# Designing a minibinder for ribonuclease P protein component 4

The target is ribonuclease P protein component 4 from Archaeoglobales.

Target sequence: MLKRDKKLEKKIARERIVLLMERAFKTDDSDLSRRYVELAMKISSKYRVRIPKEYRNTFCRKCYTPFKSENVKIRLLRGVKTIECLVCGYKKRIPYKLRDIS

Starting binder: SNLSERGQELLDMITDGIADLKSGKLSGDMALEKQPEMYDDIYELELDGDEDDKAMVPEFKELLNEYMDAAEKAYIKENQ

Here is the predicted structure of the unmutated complex.
Amino acid sequence: MLKRDKKLEKKIARERIVLLMERAFKTDDSDLSRRYVELAMKISSKYRVRIPKEYRNTFCRKCYTPFKSENVKIRLLRGVKTIECLVCGYKKRIPYKLRDIS
Amino acid sequence: SNLSERGQELLDMITDGIADLKSGKLSGDMALEKQPEMYDDIYELELDGDEDDKAMVPEFKELLNEYMDAAEKAYIKENQ
Repeated sequence: MLKRDKKLEKKIARERIVLLMERAFKTDDSDLSRRYVELAMKISSKYRVRIPKEYRNTFCRKCYTPFKSENVKIRLLRGVKTIECLVCGYKKRIPYKLRDIS
Repeated sequence: SNLSERGQELLDMITDGIADLKSGKLSGDMALEKQPEMYDDIYELELDGDEDDKAMVPEFKELLNEYMDAAEKAYIKENQ
């Protein structure tokens, strides 16, 4: 059995994730876009690599829908940002501070 | 330029897959299911292939991107 290079393995996994997320946001087909996000999440879990920072909170963690203006609602109230998926109703709440948005 | 037998088999599999997607022999759904195997094959060559195989990894990634483009087009056509 050959020795595996975990650094290279994670690098390749990150490359796959970026490419799949790019396709997810490019396609107009909603089923295909969710399938790409699902594949990216499976790679993230299998190789224990985080979704790149630029894609965090850009899709629903429950139904894998990539967010666009028509399918997401964002509210700011009392230091909490609420991201609501309008496709499945899932809400994610993120604390925020004014200095985090400057 | 002298791919190993593993490298040549991967090249043939991706290029045949692209052709089969364009001709309709391979559906977009089936192609998306096969894609993890092709990605894993590229990874294995990058990890423990010979120097000719490793030098071809960028080309294999580009071909896999073409495969994904063809699979996407086939998927959309099939579900219209």

Every structure and binding effect described here is predicted by computation, not measured.

## Design 1

Problem: Binder Met68, in helix 3, rests against target Arg23 and Tyr36. What does p.Met68Ile do to the starting binder, which is the first reference?

Solution: Computed binding goes down, and the complex has no reliable model. Shorter, branched isoleucine probably cannot reach between these residues as flexible methionine does. The reference stays.

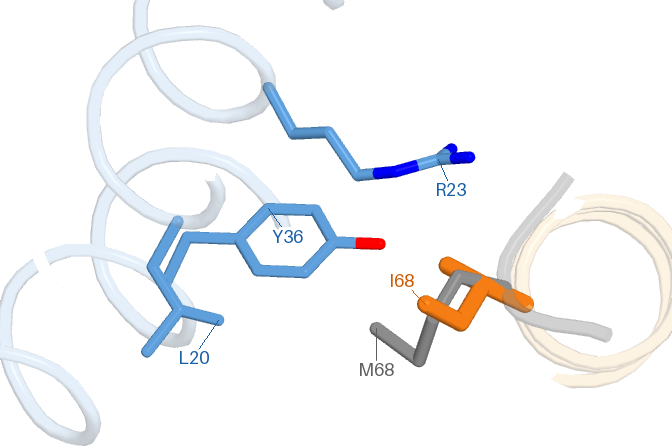
The p.Met68Ile mutation near target Leu20, Arg23 and Tyr36, with the old side chain gray, the new one orange and target residues blue. Only one of the repeated predictions is pictured each time, with dashes for its possible hydrogen bonds; the discussion ignores those that don't recur across predictions.

## Design 2

Problem: In helix 2, binder Tyr39 lies against target Arg16. How does p.Tyr39Lys fare?

Solution: This design is predicted to bind more weakly and is set aside. Its placement on the target is uncertain. Losing the broad ring and bringing a positive charge near an arginine could both contribute.

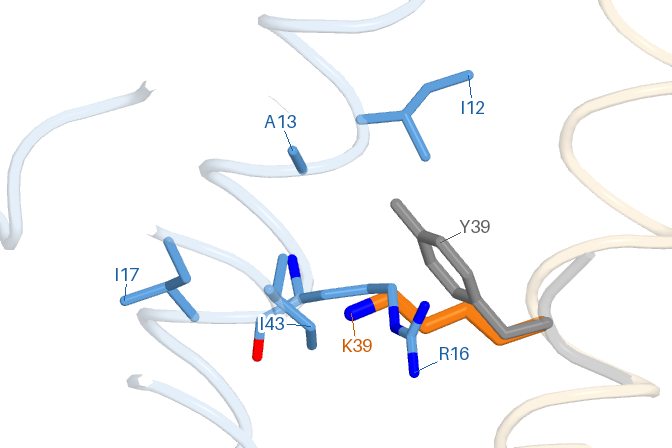
The p.Tyr39Lys mutation, overlaid on the reference pose, with target Ile12, Arg16 and Ile43.

## Design 3

Problem: Two helix 2 residues change in p.Glu33Trp/p.Tyr43Arg. Binder Glu33 only grazes target Arg35, while Tyr43 contacts target Glu9 and Ile12. What is their joint effect?

Solution: The predicted effect is positive, and this becomes the reference. Trp33 settles against target Leu39 and Lys42. Arg43 keeps the Ile12 contact and forms a salt bridge with target Glu15, although it approaches the like charge of target Lys11. This design alone cannot show which mutation helps.

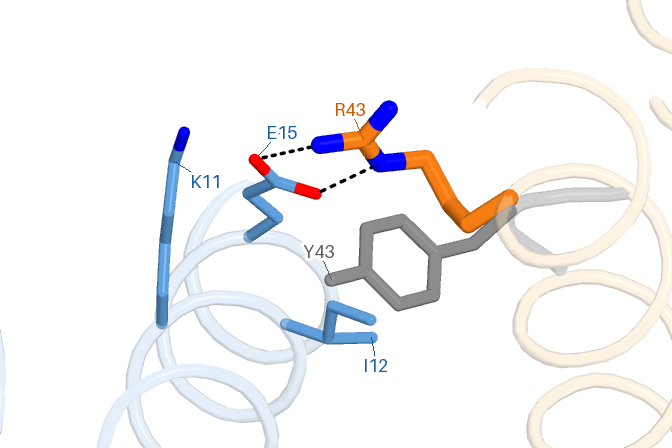
The p.Tyr43Arg mutation, with the old binder overlaid on the new pose, beside target Lys11, Ile12 and Glu15.

## Design 4

Problem: In the new reference, binder Asn65 in helix 3 only brushes target Arg23. What follows from p.Asn65Tyr?

Solution: Computed binding falls, so Asn65 stays. Tyrosine is just as marginal a partner for Arg23, and binder Pro36 gains a contact with target Ile43. These contacts do not explain the decline.

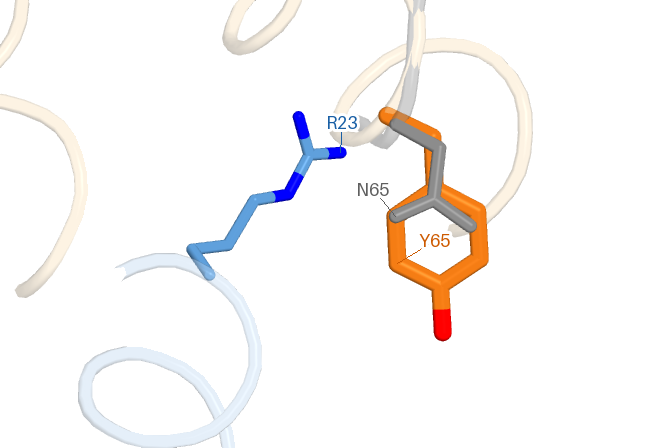
The p.Asn65Tyr mutation beside target Arg23.

## Design 5

Problem: Binder Leu32, in helix 2, sits against target Tyr36. What happens with p.Leu32Lys?

Solution: The predicted effect is strongly negative, and the mutation is dropped. No dependable binding arrangement emerges. Lysine probably brings a charge into a largely hydrophobic patch, with positive target Arg35 nearby.

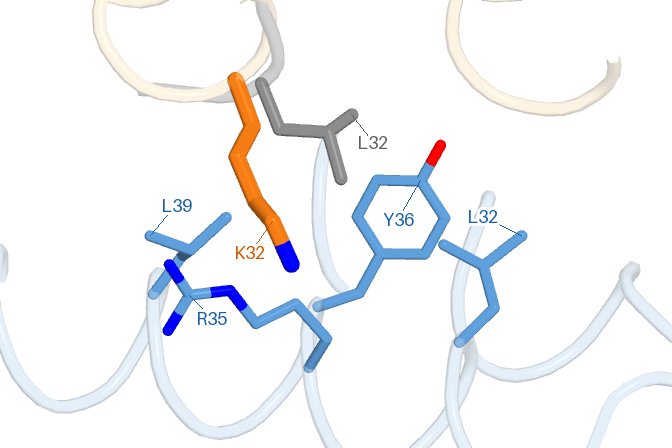
The p.Leu32Lys mutation, overlaid on the reference pose, with target Leu32, Arg35, Tyr36 and Leu39.

## Design 6

Problem: Binder Arg43 touches target Ile12 and pairs with Glu15, close to Lys11. How does p.Arg43His compare?

Solution: The histidine version is predicted to bind more weakly and is not kept. It still touches Ile12, but the salt bridge disappears, as does the contact between binder Tyr75 and target Arg35. Histidine is shorter and mostly uncharged, so it is probably a poor partner for Glu15.

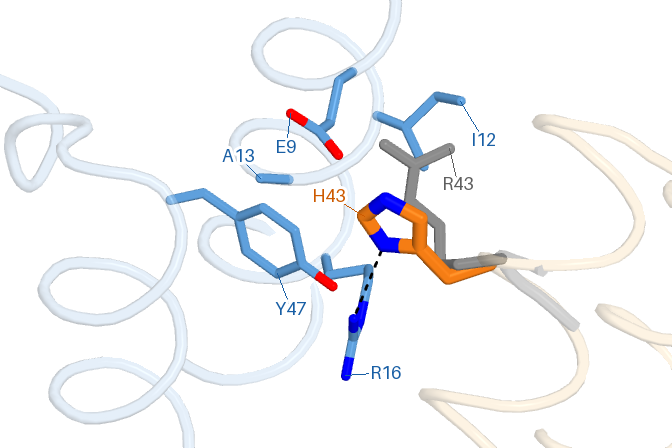
The p.Arg43His mutation, with the old binder overlaid on the new pose, near target Glu9, Ile12 and Arg16.

## Design 7

Problem: The same arginine, with its Ile12 contact and Glu15 salt bridge, becomes small and hydrophobic in p.Arg43Val. Which way does predicted binding move?

Solution: It goes down, and Arg43 remains. Valine touches only Ile12. Elsewhere, binder Tyr39 loses target Ile12 and binder Tyr75 loses target Arg35. As with histidine, the salt bridge seems worth more than any relief from repulsion by Lys11.

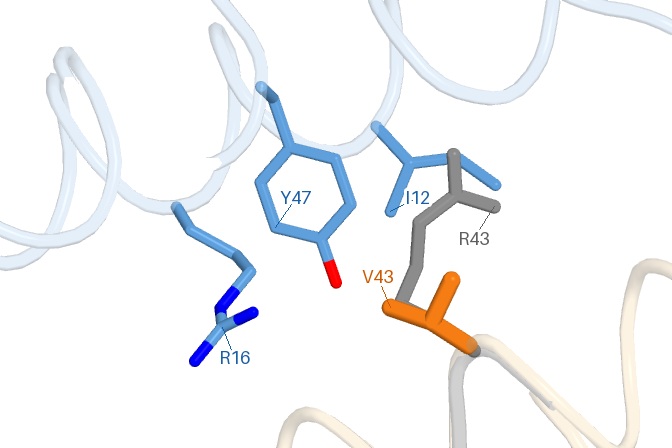
The p.Arg43Val mutation, with the old binder overlaid on the new pose, near target Ile12, Arg16 and Tyr47.

## Design 8

Problem: Late in helix 3, binder Ile76 nestles against target Asp29 and Leu32. What does p.Ile76Tyr do?

Solution: The predicted effect is negative, leaving the reference unchanged. Tyrosine merely skims Asp29 and misses Leu32, while binder Tyr75 loses target Arg35. The long, flat side chain apparently fits less well than compact isoleucine.

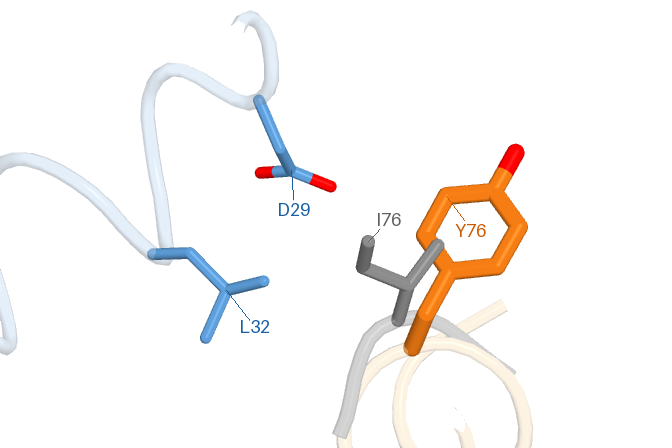
The p.Ile76Tyr mutation beside target Asp29 and Leu32.

## Design 9

Problem: Binder Tyr39 now lies across target Ile12, Glu15, Arg16 and Leu19, and hydrogen bonds to Glu15. What is the effect of p.Tyr39Asn?

Solution: Computed binding drops sharply, and the design is discarded. The binder cannot be placed with confidence. Asparagine can form hydrogen bonds, but is probably too small to cover this stretch of target helix.

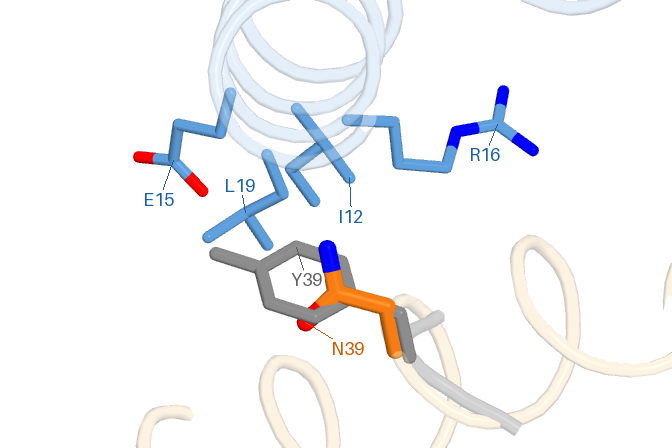
The p.Tyr39Asn mutation, overlaid on the reference pose, with target Ile12, Glu15, Arg16 and Leu19.

## Design 10

Problem: With Arg43 present and binder Tyr39 spanning target Ile12, Glu15, Arg16 and Leu19, how does p.Tyr39Lys fare?

Solution: It is predicted to bind much more weakly, so tyrosine stays. Again there is no trustworthy model. Lysine could in principle pair with Glu15, but the results for both lysine and asparagine suggest that the ring's broad surface matters.

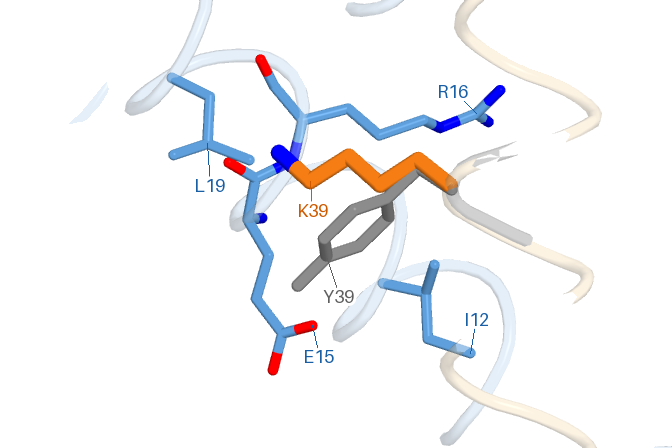
The p.Tyr39Lys mutation, overlaid on the reference pose, with target Ile12, Glu15, Arg16 and Leu19.

## Design 11

Problem: Binder Trp33 leans on target Leu39 and Lys42. What happens when p.Trp33Glu restores the starting residue?

Solution: Computed binding goes up, making this the reference. Glu33 forms salt bridges with target Arg35 and Lys42, so complementary charge seems to suit this spot better than bulk. The binder now differs from the start only by p.Tyr43Arg, which identifies that mutation as the helpful one in design 3.

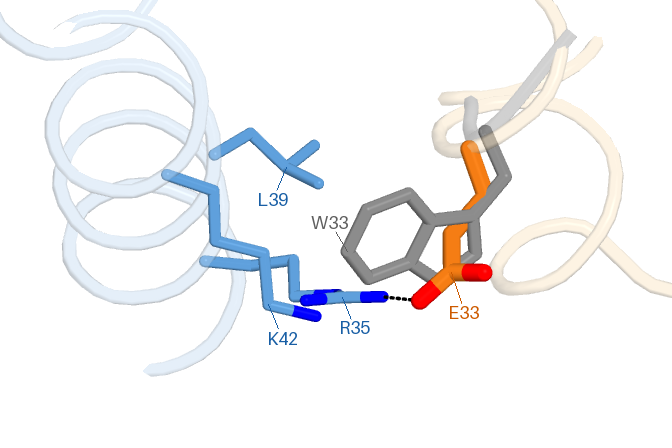
The p.Trp33Glu mutation among target Arg35, Leu39 and Lys42.

## Design 12

Problem: With Glu33 restored, binder Ile76 still contacts target Asp29 and Leu32. What does p.Ile76Tyr do in this setting?

Solution: The predicted effect is strongly negative, and Ile76 is retained. Tyrosine again makes only glancing contact with Asp29. Losing the hydrophobic fit against Leu32 is a likely cause, though the contacts do not explain why the penalty is larger here.

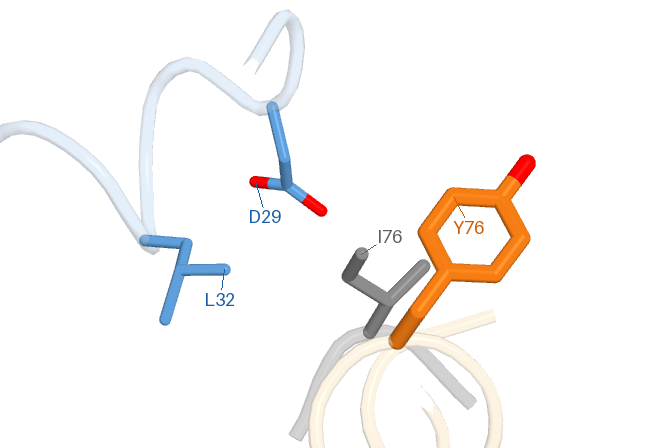
The p.Ile76Tyr mutation beside target Asp29 and Leu32.

## Design 13

Problem: Binder Glu72, in helix 3, forms a salt bridge with target Arg23, hydrogen bonds to target Tyr36, and lies against that ring and target Leu32. How does p.Glu72Tyr compare?

Solution: This design is predicted to bind far more weakly and goes no further. Its docking is uncertain. Tyrosine lacks the charge for the salt bridge and may be too bulky for this enclosed site.

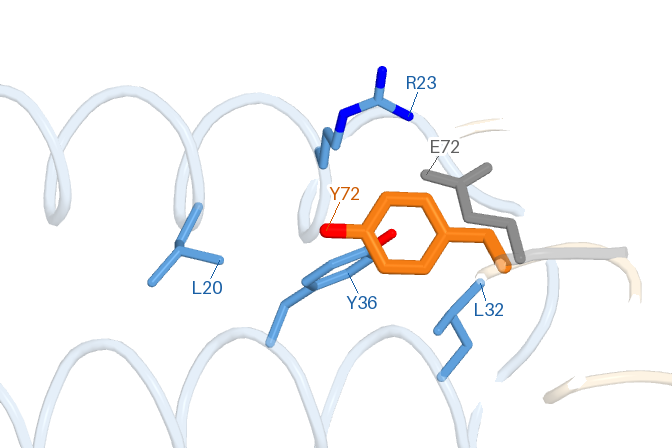
The p.Glu72Tyr mutation, overlaid on the reference pose, with target Leu20, Arg23, Leu32 and Tyr36.

## Design 14

Problem: The mutation p.Ile76His puts a polar ring where binder Ile76 meets target Asp29 and Leu32. What is the result?

Solution: Computed binding goes down, and the reference holds. Histidine touches Asp29 and hydrogen bonds to it, while binder Asn65 gains hydrogen bonding to target Arg23. Like tyrosine, however, histidine misses Leu32, and the polar gains apparently do not compensate.

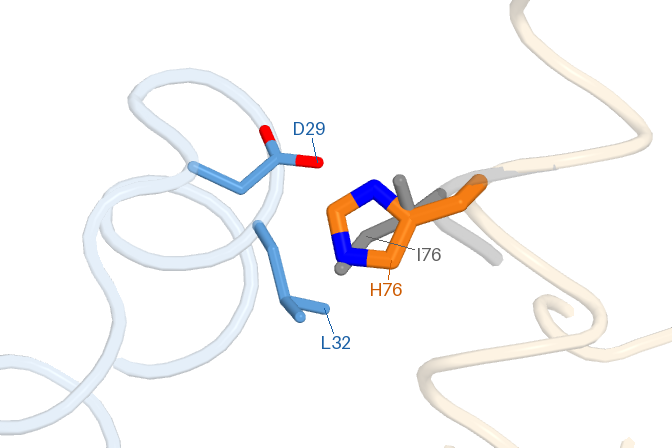
The p.Ile76His mutation beside target Asp29 and Leu32.

## Design 15

Problem: Binder Arg43 touches target Ile12 and pairs with Glu15, while binder Asp69 in helix 3 pairs with target Arg23. What does p.Arg43Trp/p.Asp69Trp do?

Solution: The predicted effect is strongly negative, and neither mutation is kept. No convincing complex is obtained. Each tryptophan removes a salt bridge and adds bulk, a plausible cause, but their separate effects are unknown.

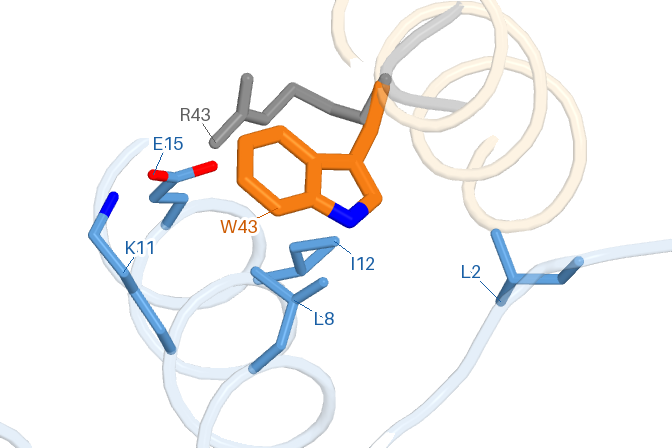
The p.Arg43Trp mutation, overlaid on the reference pose, with target Leu8, Lys11, Ile12 and Glu15.

## Design 16

Problem: Binder Gln35, in helix 2, only just reaches target Leu20. What follows from p.Gln35Ile?

Solution: The design is predicted to bind more tightly and becomes the reference. Ile35 itself makes only light contact with target Leu19, Leu20 and Tyr36. Around it, binder Leu32 gains target Leu32, binder Met68 gains target Leu19, and binder Asn65 hydrogen bonds to target Arg23, while binder Pro36 loses target Arg16. A nonpolar residue here may help its neighbors settle onto the hydrophobic patch.

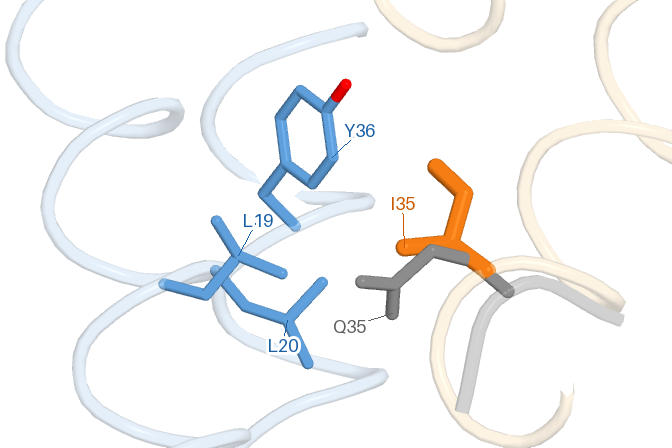
The p.Gln35Ile mutation near target Leu19, Leu20 and Tyr36.

## Design 17

Problem: Binder Leu47 in helix 2 contacts target Leu8, and binder Tyr75 in helix 3 rests on target Asp31, Leu32 and Arg35. How does p.Leu47Tyr/p.Tyr75Phe fare?

Solution: Computed binding falls steeply, so both mutations are dropped. Tyr47 still contacts Leu8, while Phe75 keeps Asp31 and Leu32 but loses Arg35. The missing hydroxyl at 75 or the extra bulk at 47 could be responsible, and this design cannot distinguish them.

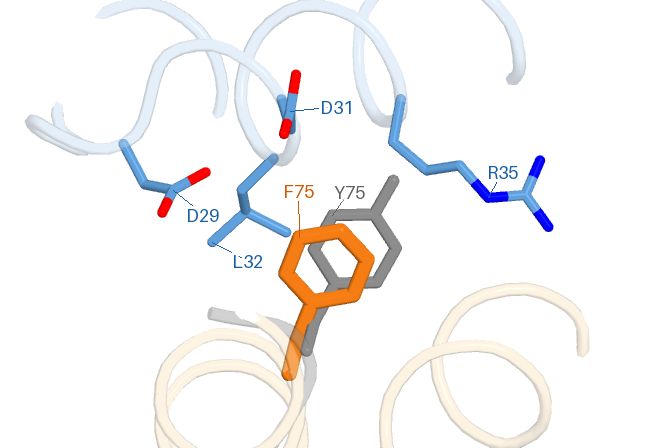
The p.Tyr75Phe mutation among target Asp29, Asp31, Leu32 and Arg35.

## The final binder

The best is design 16, carrying p.Gln35Ile/p.Tyr43Arg. It is predicted to bind much more tightly than the starting binder, and its interface is modelled with confidence.

Final sequence: SNLSERGQELLDMITDGIADLKSGKLSGDMALEKIPEMYDDIRELELDGDEDDKAMVPEFKELLNEYMDAAEKAYIKENQ

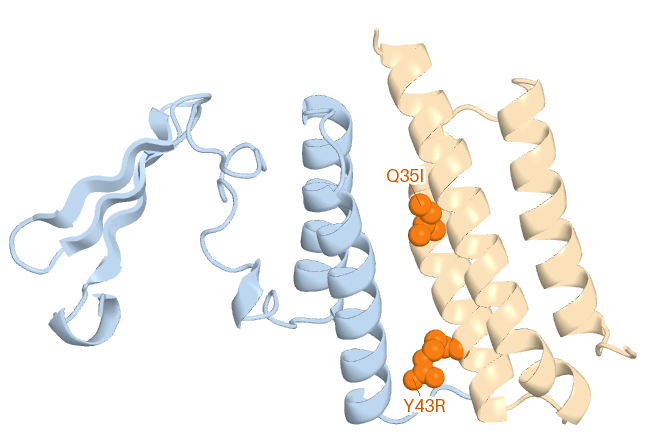
The final complex, with the target pale blue, the binder pale orange and side chains that differ from the start as orange spheres.

## What this target wants

The predictions favor a hydrophobic center flanked by matched charges, presented by binder helices 2 and 3. At the center, they favor leucine at binder position 32 against target Leu32 and Tyr36, flexible methionine at 68 against target Leu19, Arg23 and Tyr36, and nonpolar isoleucine nearby at 35. Compact isoleucine at 76 also covers target Leu32. Tyrosine at 39 spreads over target Ile12, Glu15, Arg16 and Leu19.

Among the charges, the predictions favor arginine at 43 for target Glu15, glutamate at 33 for target Arg35, and glutamate at 72 for target Arg23 and Tyr36. Binder Asn65 and Asp69 also engage Arg23. Binder Leu47, Asp69 and Tyr75 change only in paired mutations, so their individual importance is less certain. Binder Asp29 and Asp48 pair with target Arg35 and Arg4, respectively, but are untested.

The predictions argue against lysine at 32, lysine or asparagine at 39, isoleucine at 68, and giving up the salt bridge at 43. They also disfavor aromatic replacements at 33, 65, 72 and 76, where a ring fares worse than the acidic, small polar or compact hydrophobic side chain it replaces.